# Nanobody mutations against the chaperone NapD

The target is NapD from Gammaproteobacteria: MAICSLIVQANPQCLDTVKESLGAMKGVEVHAHNEQGKMVVSIDHPSRTYCSQAMSDMTQIQGVMSTSLVYEYQEDLEPGFASK

The starting nanobody, numbered sequentially along its chain: EVQLVESGGGLVQPGGSLRLSCAASGFALFIPRAAWFRQAPGKEREFVAESILGHYYRYGASVVGRFTMSRDDSKNTVYLQMNSLRAEDTAVYYCAALIFYYDGGVHEYWGQGTLVTVSS

This is the structural model for those sequences.
């Protein structure tokens, strides 16, 4: 299992259509957005390479200006919180 | 500023149950990962459970089958249901979470802990 959390910057006037297009992608969920067009998005897929492909595909959506990977979780790694 | 606040700890008899809560106070935009850890006196901190996106849950070998983690995103709260408690479960239980914001910053937060004592 691989999970990527990212910020998608969209044109603020295209938020509804971008949100709809993102939600149609396999394993993609939109969690929040602001008035400036920043969107909190997760990608949840068994394939570790899917996140890269999905992020690339997102840049092809009309109204999407950029994607930025914020956090990546991979099940094969040890539980990863830093020690307090 | 976000703070994690654990609650629900206390004294319980062997075989009993407790439910721990961890609430994020303040503004928490998105919590992709949350976890429970515990530390008994004289021992290293031990992984107990984690939640990924609220869809996937993992448990430490010593608690699997007895502890169940859940979360309520509308309240920014995670829970740990502890059943069939044993003396070996006595520890301070800590909540941890990763929280990120629109600027792309990811921050790790830890609570101050809640004491669970399992004793007859």
């Amino acid at each position: 299992m691989a999970i990527c959390s990212l910020i998608v910057q969209a044109n603020p006037q295209c938020l509804d259509t971008v949100k709809e297009s993102l939600g149609a992608m396999k394993g993609v969920e939109v969690h929040a957005h602001n008035e400036q067009g920043k969107m909190v998005v997760s990608i949840d897929h068994p394939s570790r390479t899917y996140c890269s492909q999905a992020m690339s595909d997102m840049t092809q959506i009309q109204g999407v200006m950029s994607t930025s990977l914020v956090y990546e979780y991979q099940e094969d790694l040890e539980p990863g919180f830093a020690s307090k | 500023e976000v703070q994690l606040v654990e609650s629900g700890g206390g004294l319980v008899q062997p075989g009993g149950s407790l439910r721990l809560s961890c609430a994020a106070s303040g503004f928490a935009l998105f919590i992709p990962r949350a976890a429970w850890f515990r530390q008994a006196p004289g021992k290293e901190r031990e992984f107990v459970a984690e939640s990924i996106l609220g869809h996937y849950y993992r448990y430490g070998a010593s608690v699997v089958g007895r502890f169940t983690m859940s979360r309520d995103d509308s309240k920014n709260t995670v829970y740990l249901q502890m059943n069939s408690l044993r003396a070996e479960d006595t520890a301070v239980y800590y909540c941890a979470a990763l929280i990120f914001y629109y600027d792309g910053g990811v921050h790790e937060y830890w609570g101050q802990g809640t004491l669970v004592t399992v004793s007859s």

All structures and effects described here are computed, with each outcome drawn from a comparison of predicted interfaces rather than a measurement.

## Across the three binding loops

The first mutant, His107Tyr, changes a CDR3 residue that has no stable contact with NapD. It is predicted to diminish binding sharply. The complex cannot be modelled reliably, and the original contacts offer no explanation, so the starting nanobody stays in place.

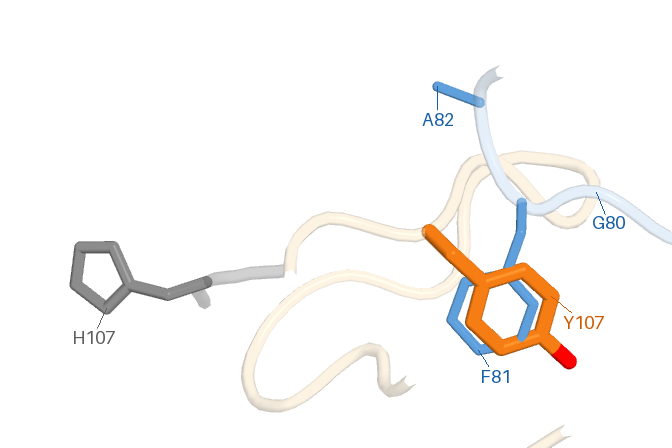
His107Tyr overlaid on the earlier pose near NapD Gly80, Phe81 and Ala82, with the old side chain gray, the new one orange and target residues blue. The close-ups each come from a single predicted structure, whose polar contacts are dashed; the text goes by what most predictions agree on, which may be fewer bonds.

Arg33Trp in CDR1 comes with Val106Leu in CDR3. The arginine hydrogen-bonds to NapD Tyr71 and lies against its Tyr73 and Phe81, while the valine touches target Val70. The pair underperforms in silico and gives no trustworthy pose. Tryptophan may be too bulky among those rings, but the two mutations cannot be separated.

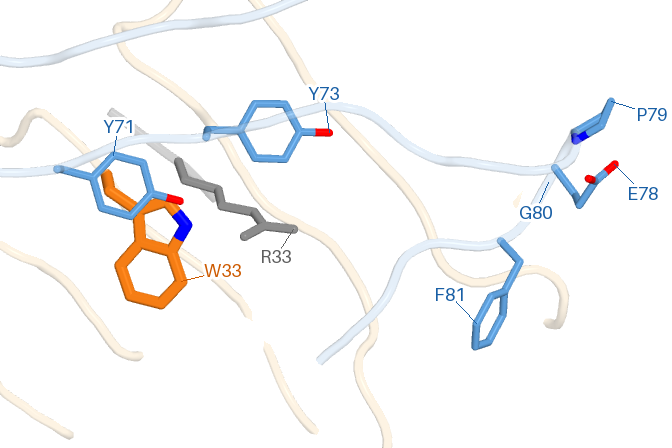
Arg33Trp near NapD Tyr71, Tyr73 and Phe81.

Next come Phe30Asn and Tyr101Asn. In CDR1, Phe30 rests on NapD His31 and Val40; in CDR3, Tyr101 only grazes target Ile7. This mutant is predicted to bind worse, and its placement is uncertain. Replacing rings with small amides plausibly gives up nonpolar contact, though neither position can be singled out.

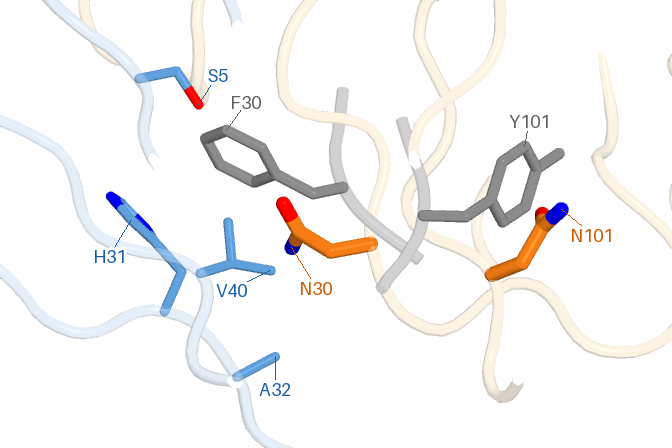
Phe30Asn and Tyr101Asn with NapD Ser5, His31, Ala32 and Val40.

Leu53Pro alters a CDR2 residue that sits against NapD Ile3 and Ser42. It is expected to hurt, and again no dependable pose emerges. Proline shortens the side chain and restricts the backbone, either of which could spoil the fit against the target's strands.

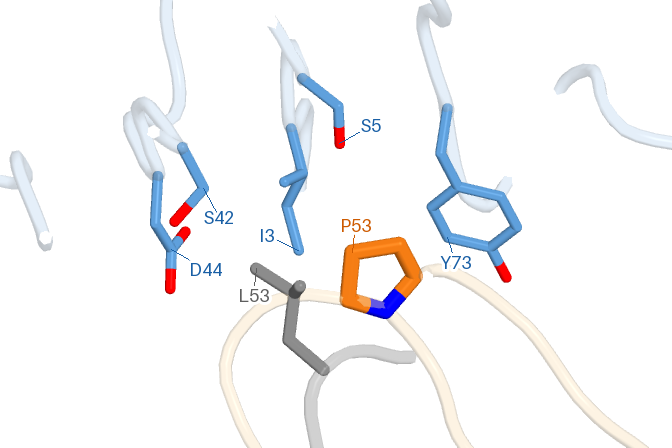
Leu53Pro near NapD Ile3, Ser42 and Asp44.

## Around NapD Tyr71 and Tyr73

Pro32Ile replaces a CDR1 proline that leans on target Tyr71. The mutation is predicted to boost binding, making this the best design so far. Isoleucine keeps that contact while its neighbors shift: binder Phe30 gains NapD Ala32, binder Leu29 loses NapD Val40, and binder Leu53 trades NapD Ile3 for His31. A branched nonpolar side chain on a freer backbone may let the loop settle better.

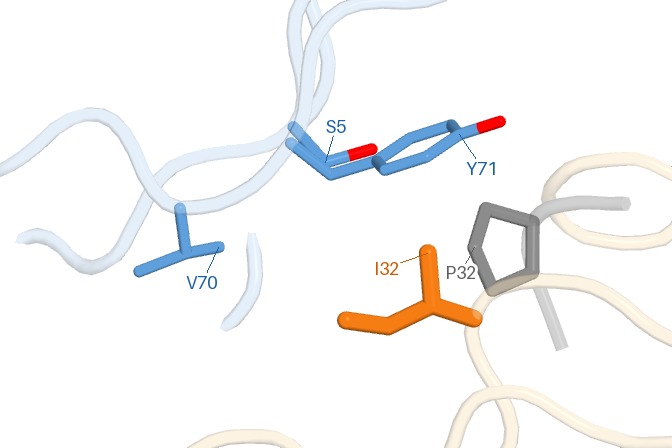
Pro32Ile with NapD Ser5, Val70 and Tyr71.

On this new background, Arg58Tyr changes a CDR2 arginine that lies along NapD Tyr73 and hydrogen-bonds to it and to the backbone of target Leu77. The mutant underperforms in silico. Tyrosine merely brushes NapD Tyr73 and Glu75, suggesting that a rigid ring fits poorly beside this loop.

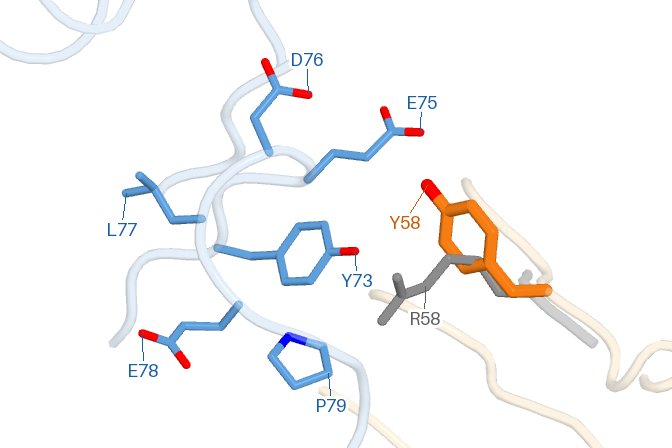
Arg58Tyr beside the NapD stretch from Tyr73 to Pro79.

His55Lys in CDR2 is combined with Glu108Ser in CDR3. The histidine hydrogen-bonds to NapD Glu29, and the glutamate rests against target Phe81. Predicted binding is about the same, so neither is kept. Lysine forms salt bridges with NapD Glu29 and Asp44, while serine loses hold of the target. A gain and a loss may cancel, or both may matter little.

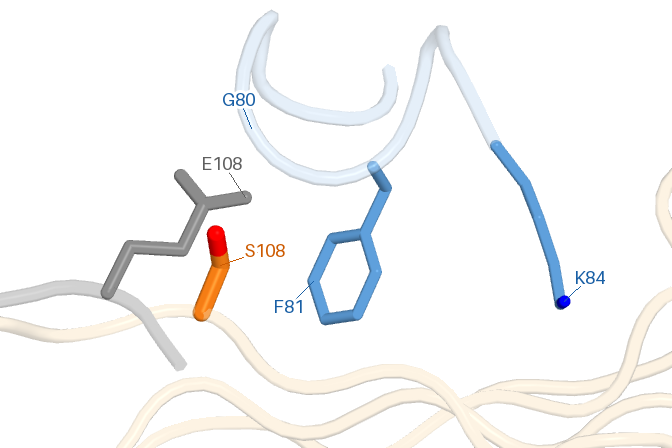
Glu108Ser near NapD Gly80, Phe81 and Lys84.

Ile32Tyr and Arg58Ala together replace the isoleucine against NapD Tyr71 and the arginine bonded to its Tyr73 and Leu77. The result is predicted to bind far worse. The new tyrosine still touches target Tyr71 and hydrogen-bonds to target Ser5, but alanine makes no lasting contact, and binder Trp110 loses NapD Phe81. The larger ring might displace the nanobody, although this pair cannot establish that.

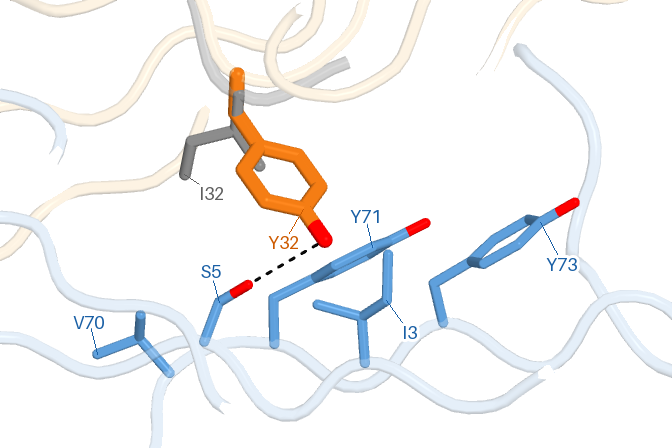
Ile32Tyr among NapD Ile3, Ser5, Val70, Tyr71 and Tyr73.

Val106Tyr enlarges the CDR3 residue that meets NapD Val70. Binding is expected to be essentially unchanged, and valine stays. Tyrosine touches the same target residue, so the site seems to have room for a ring without rewarding it.

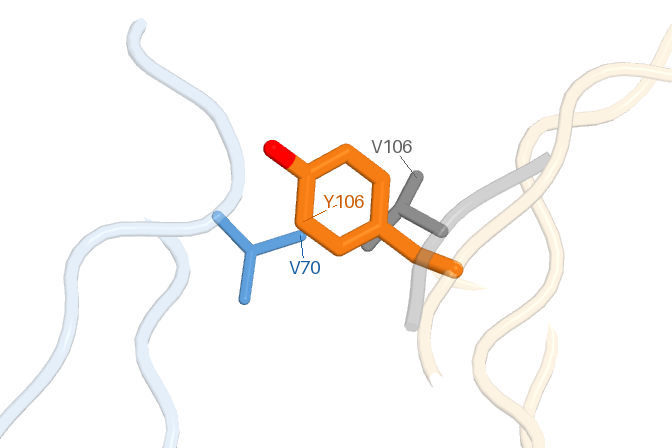
Val106Tyr beside NapD Val70.

Arg58His again removes the arginine's hydrogen bonds to NapD Tyr73 and Leu77. It is predicted to diminish binding relative to the Pro32Ile design. Like tyrosine, histidine only skims target Tyr73 and Glu75, and binder Phe30 again loses NapD Ala32. A ring here may nudge the wider interface out of position.

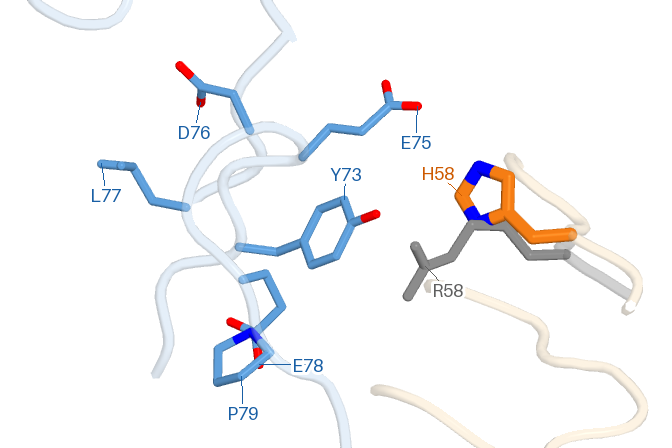
Arg58His alongside NapD Tyr73, Glu75 and Leu77.

## The NapD strands and their adjoining loops

Tyr102Glu changes a well-connected CDR3 residue. The tyrosine touches NapD His33, Asn34, Lys38 and Val40, hydrogen-bonds to the backbone of target His33, and bonds through its own backbone to target Lys38. The mutant outperforms in silico and becomes the best design so far, carrying Ile32 and Glu102.

Glutamate makes just a hydrogen bond from its backbone to NapD Asn34. Elsewhere, binder Leu29 reaches that same asparagine, and binder Phe100 now covers much of the tyrosine's former patch. The benefit may come from this rearrangement, since the new charge forms no salt bridge.

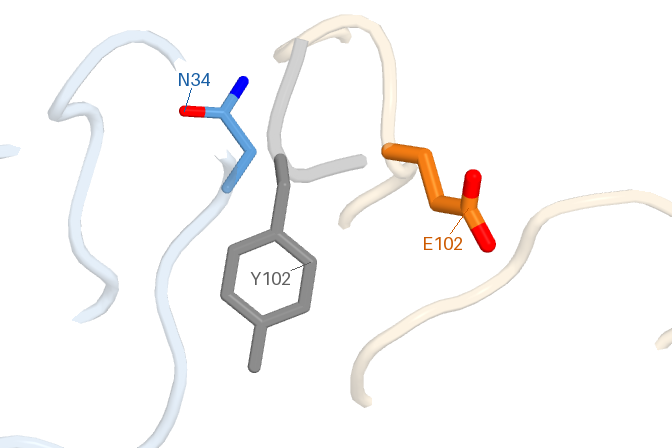
Tyr102Glu near NapD Asn34, with the old binder overlaid on the new pose.

Leu29Val shortens the CDR1 residue now touching NapD Asn34. It makes little difference to predicted binding and is not retained. Valine has only glancing contact with target Ala32 and His33, so the leucine's extra reach probably contributes little.

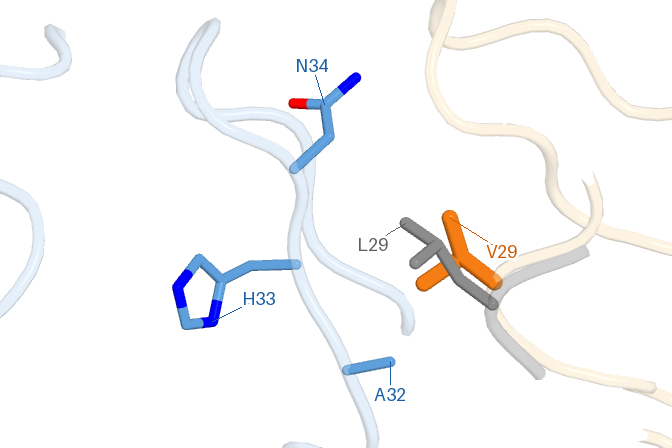
Leu29Val near NapD Ala32, His33 and Asn34.

In CDR2, Tyr56His replaces a ring that lies against NapD Ile3 and Asp44 and hydrogen-bonds to the latter. The two designs come out level in silico, and tyrosine remains. Histidine preserves the Ile3 contact and the hydrogen bond on the target, which likely lets it stand in.

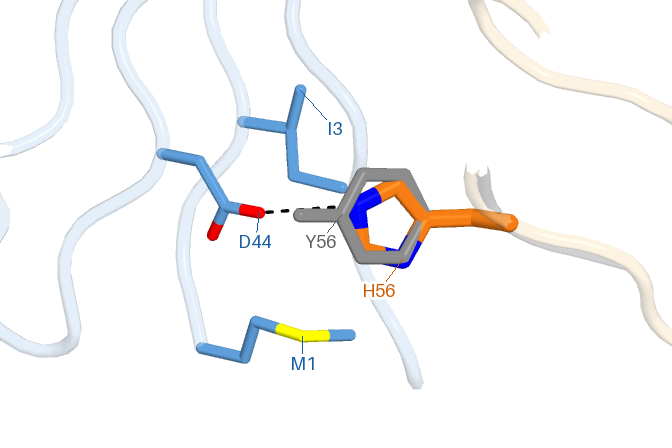
Tyr56His with NapD Met1, Ile3 and Asp44.

Ile32Ser returns to CDR1, where the isoleucine now only lightly touches NapD Ser5, Val40 and Val70. The mutation is expected to hurt badly. Serine hydrogen-bonds to target Tyr71, but binder Arg33 loses its bonds to that tyrosine and to the backbone of target Gly80. Despite its light contacts, isoleucine may fill space and position the loop in a way a small polar residue cannot.

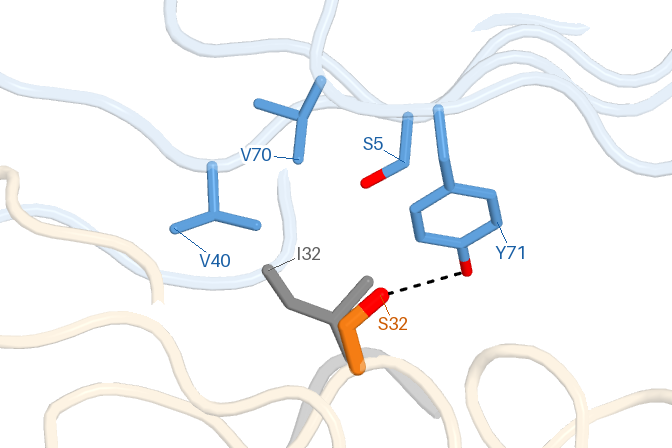
Ile32Ser among NapD Ser5, Val40, Val70 and Tyr71.

## CDR2 and CDR3 against NapD

Arg58Asn replaces an arginine that, in the Glu102 design, touches NapD Tyr73 and Pro79 and hydrogen-bonds to the backbone of its Leu77. Predicted binding holds steady, and the mutation is not adopted. Asparagine hydrogen-bonds to target Tyr73, so a compact polar residue appears sufficient, at least on this background.

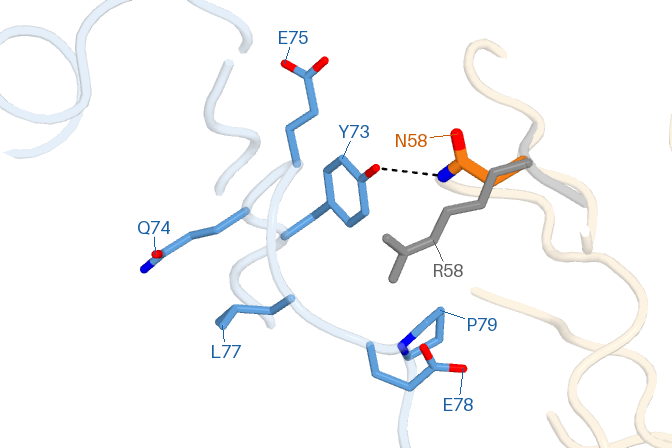
Arg58Asn near NapD Tyr73, Leu77 and Pro79.

Leu53Ile and Gly54Pro change adjacent CDR2 positions. The leucine contacts NapD His31 and Ser42, while the glycine has no consistent partner. Together they are predicted to boost binding, and both join the best design so far.

Isoleucine lies against target Ile3 and Ser42, and proline takes over target His31, although binder Tyr56 lets go of NapD Asp44. The pair may cover the strands more fully while stiffening the loop, but neither mutation can be credited alone.

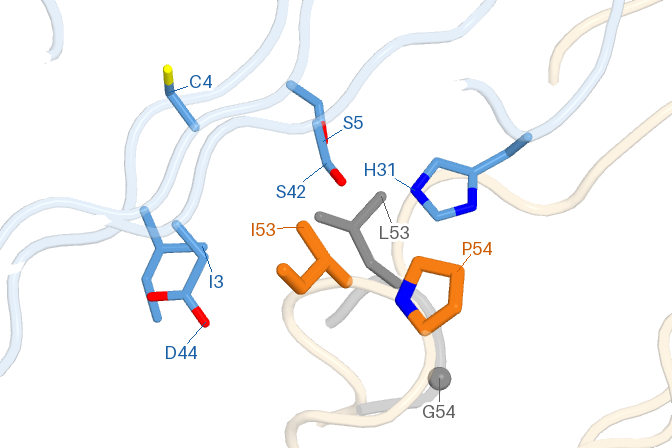
Leu53Ile and Gly54Pro with NapD Ile3, His31, Ser42 and Asp44.

Arg58Ser is made on that design, where arginine still touches NapD Tyr73 and bonds to the backbone of its Leu77. The effect on predicted binding is negligible, and arginine is kept. Serine makes no persistent contact, so the arginine's interactions look dispensable here. The earlier losses with tyrosine and histidine may reflect their ring shapes, though the background also differed.

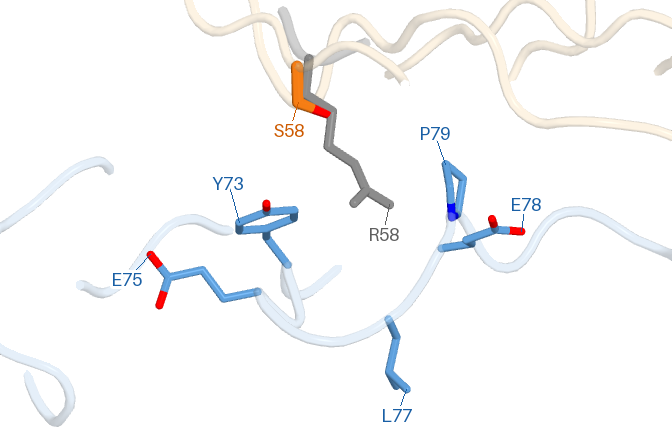
Arg58Ser near NapD Tyr73, Glu75 and Leu77.

Phe100Lys replaces the CDR3 ring nestled among NapD Ile7, Ala32, His33, Asn34, Lys38 and Val40. The mutant is predicted to bind far worse and cannot be placed with confidence. Lysine would probably lose the ring's broad nonpolar contact and bring a positive charge close to target Lys38.

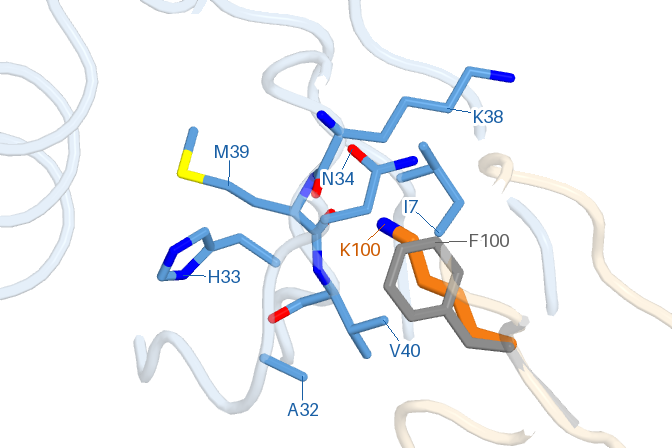
Phe100Lys overlaid on the earlier pose near NapD Ile7, His33, Lys38 and Val40.

## What the predictions favor against NapD

The best design overall carries Pro32Ile, Leu53Ile, Gly54Pro and Tyr102Glu. It has a confidently modelled interface and is predicted to bind far better than the start.

Its sequence is: EVQLVESGGGLVQPGGSLRLSCAASGFALFIIRAAWFRQAPGKEREFVAESIIPHYYRYGASVVGRFTMSRDDSKNTVYLQMNSLRAEDTAVYYCAALIFYEDGGVHEYWGQGTLVTVSS

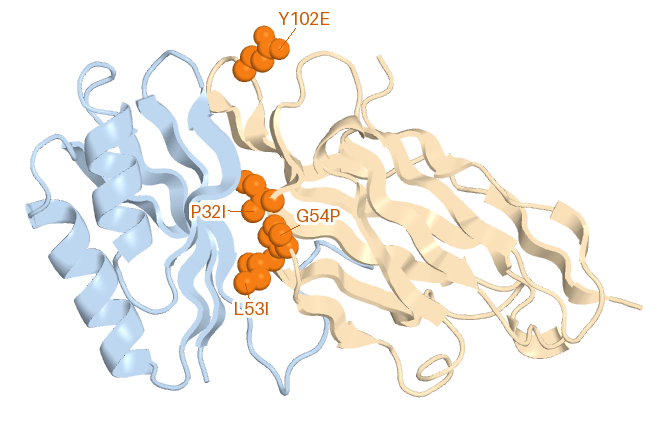
The final complex, with NapD pale blue, the nanobody pale orange and side chains that differ from the start as orange spheres.

The predictions favor nonpolar coverage of NapD's strands. On the binder, that means aromatic Phe100 over target Ile7 and Val40, with Phe30 and branched Ile32 also meeting that valine. It also means Ile53 and Pro54 together against target Ile3, Ser42 and His31. At binder position 102, glutamate is preferred to tyrosine, possibly because it leaves room for Phe100.

The target's tail provides another modelled anchor, with its Phe81 surrounded by binder Arg33, Ala35, Phe37, Ala96, Glu108 and Trp110. Binder Glu50 hydrogen-bonds to NapD Tyr71, and binder Ile52 lies against target Tyr71 and Tyr73. Most of these positions were never varied, so their preferences remain open.

There is latitude on the binder for valine at 29, histidine at 56, asparagine or serine at 58, and tyrosine at 106. The predictions most strongly disfavor serine at 32, lysine at 100 and tyrosine at 107, and they also argue against proline at 53 and rings at 58. Tyrosine at 32, tryptophan at 33 and asparagine at 30 or 101 are suspect, but were tested only in pairs. Overall, well-fitting nonpolar side chains appear to count for more on this surface than added hydrogen bonds or salt bridges.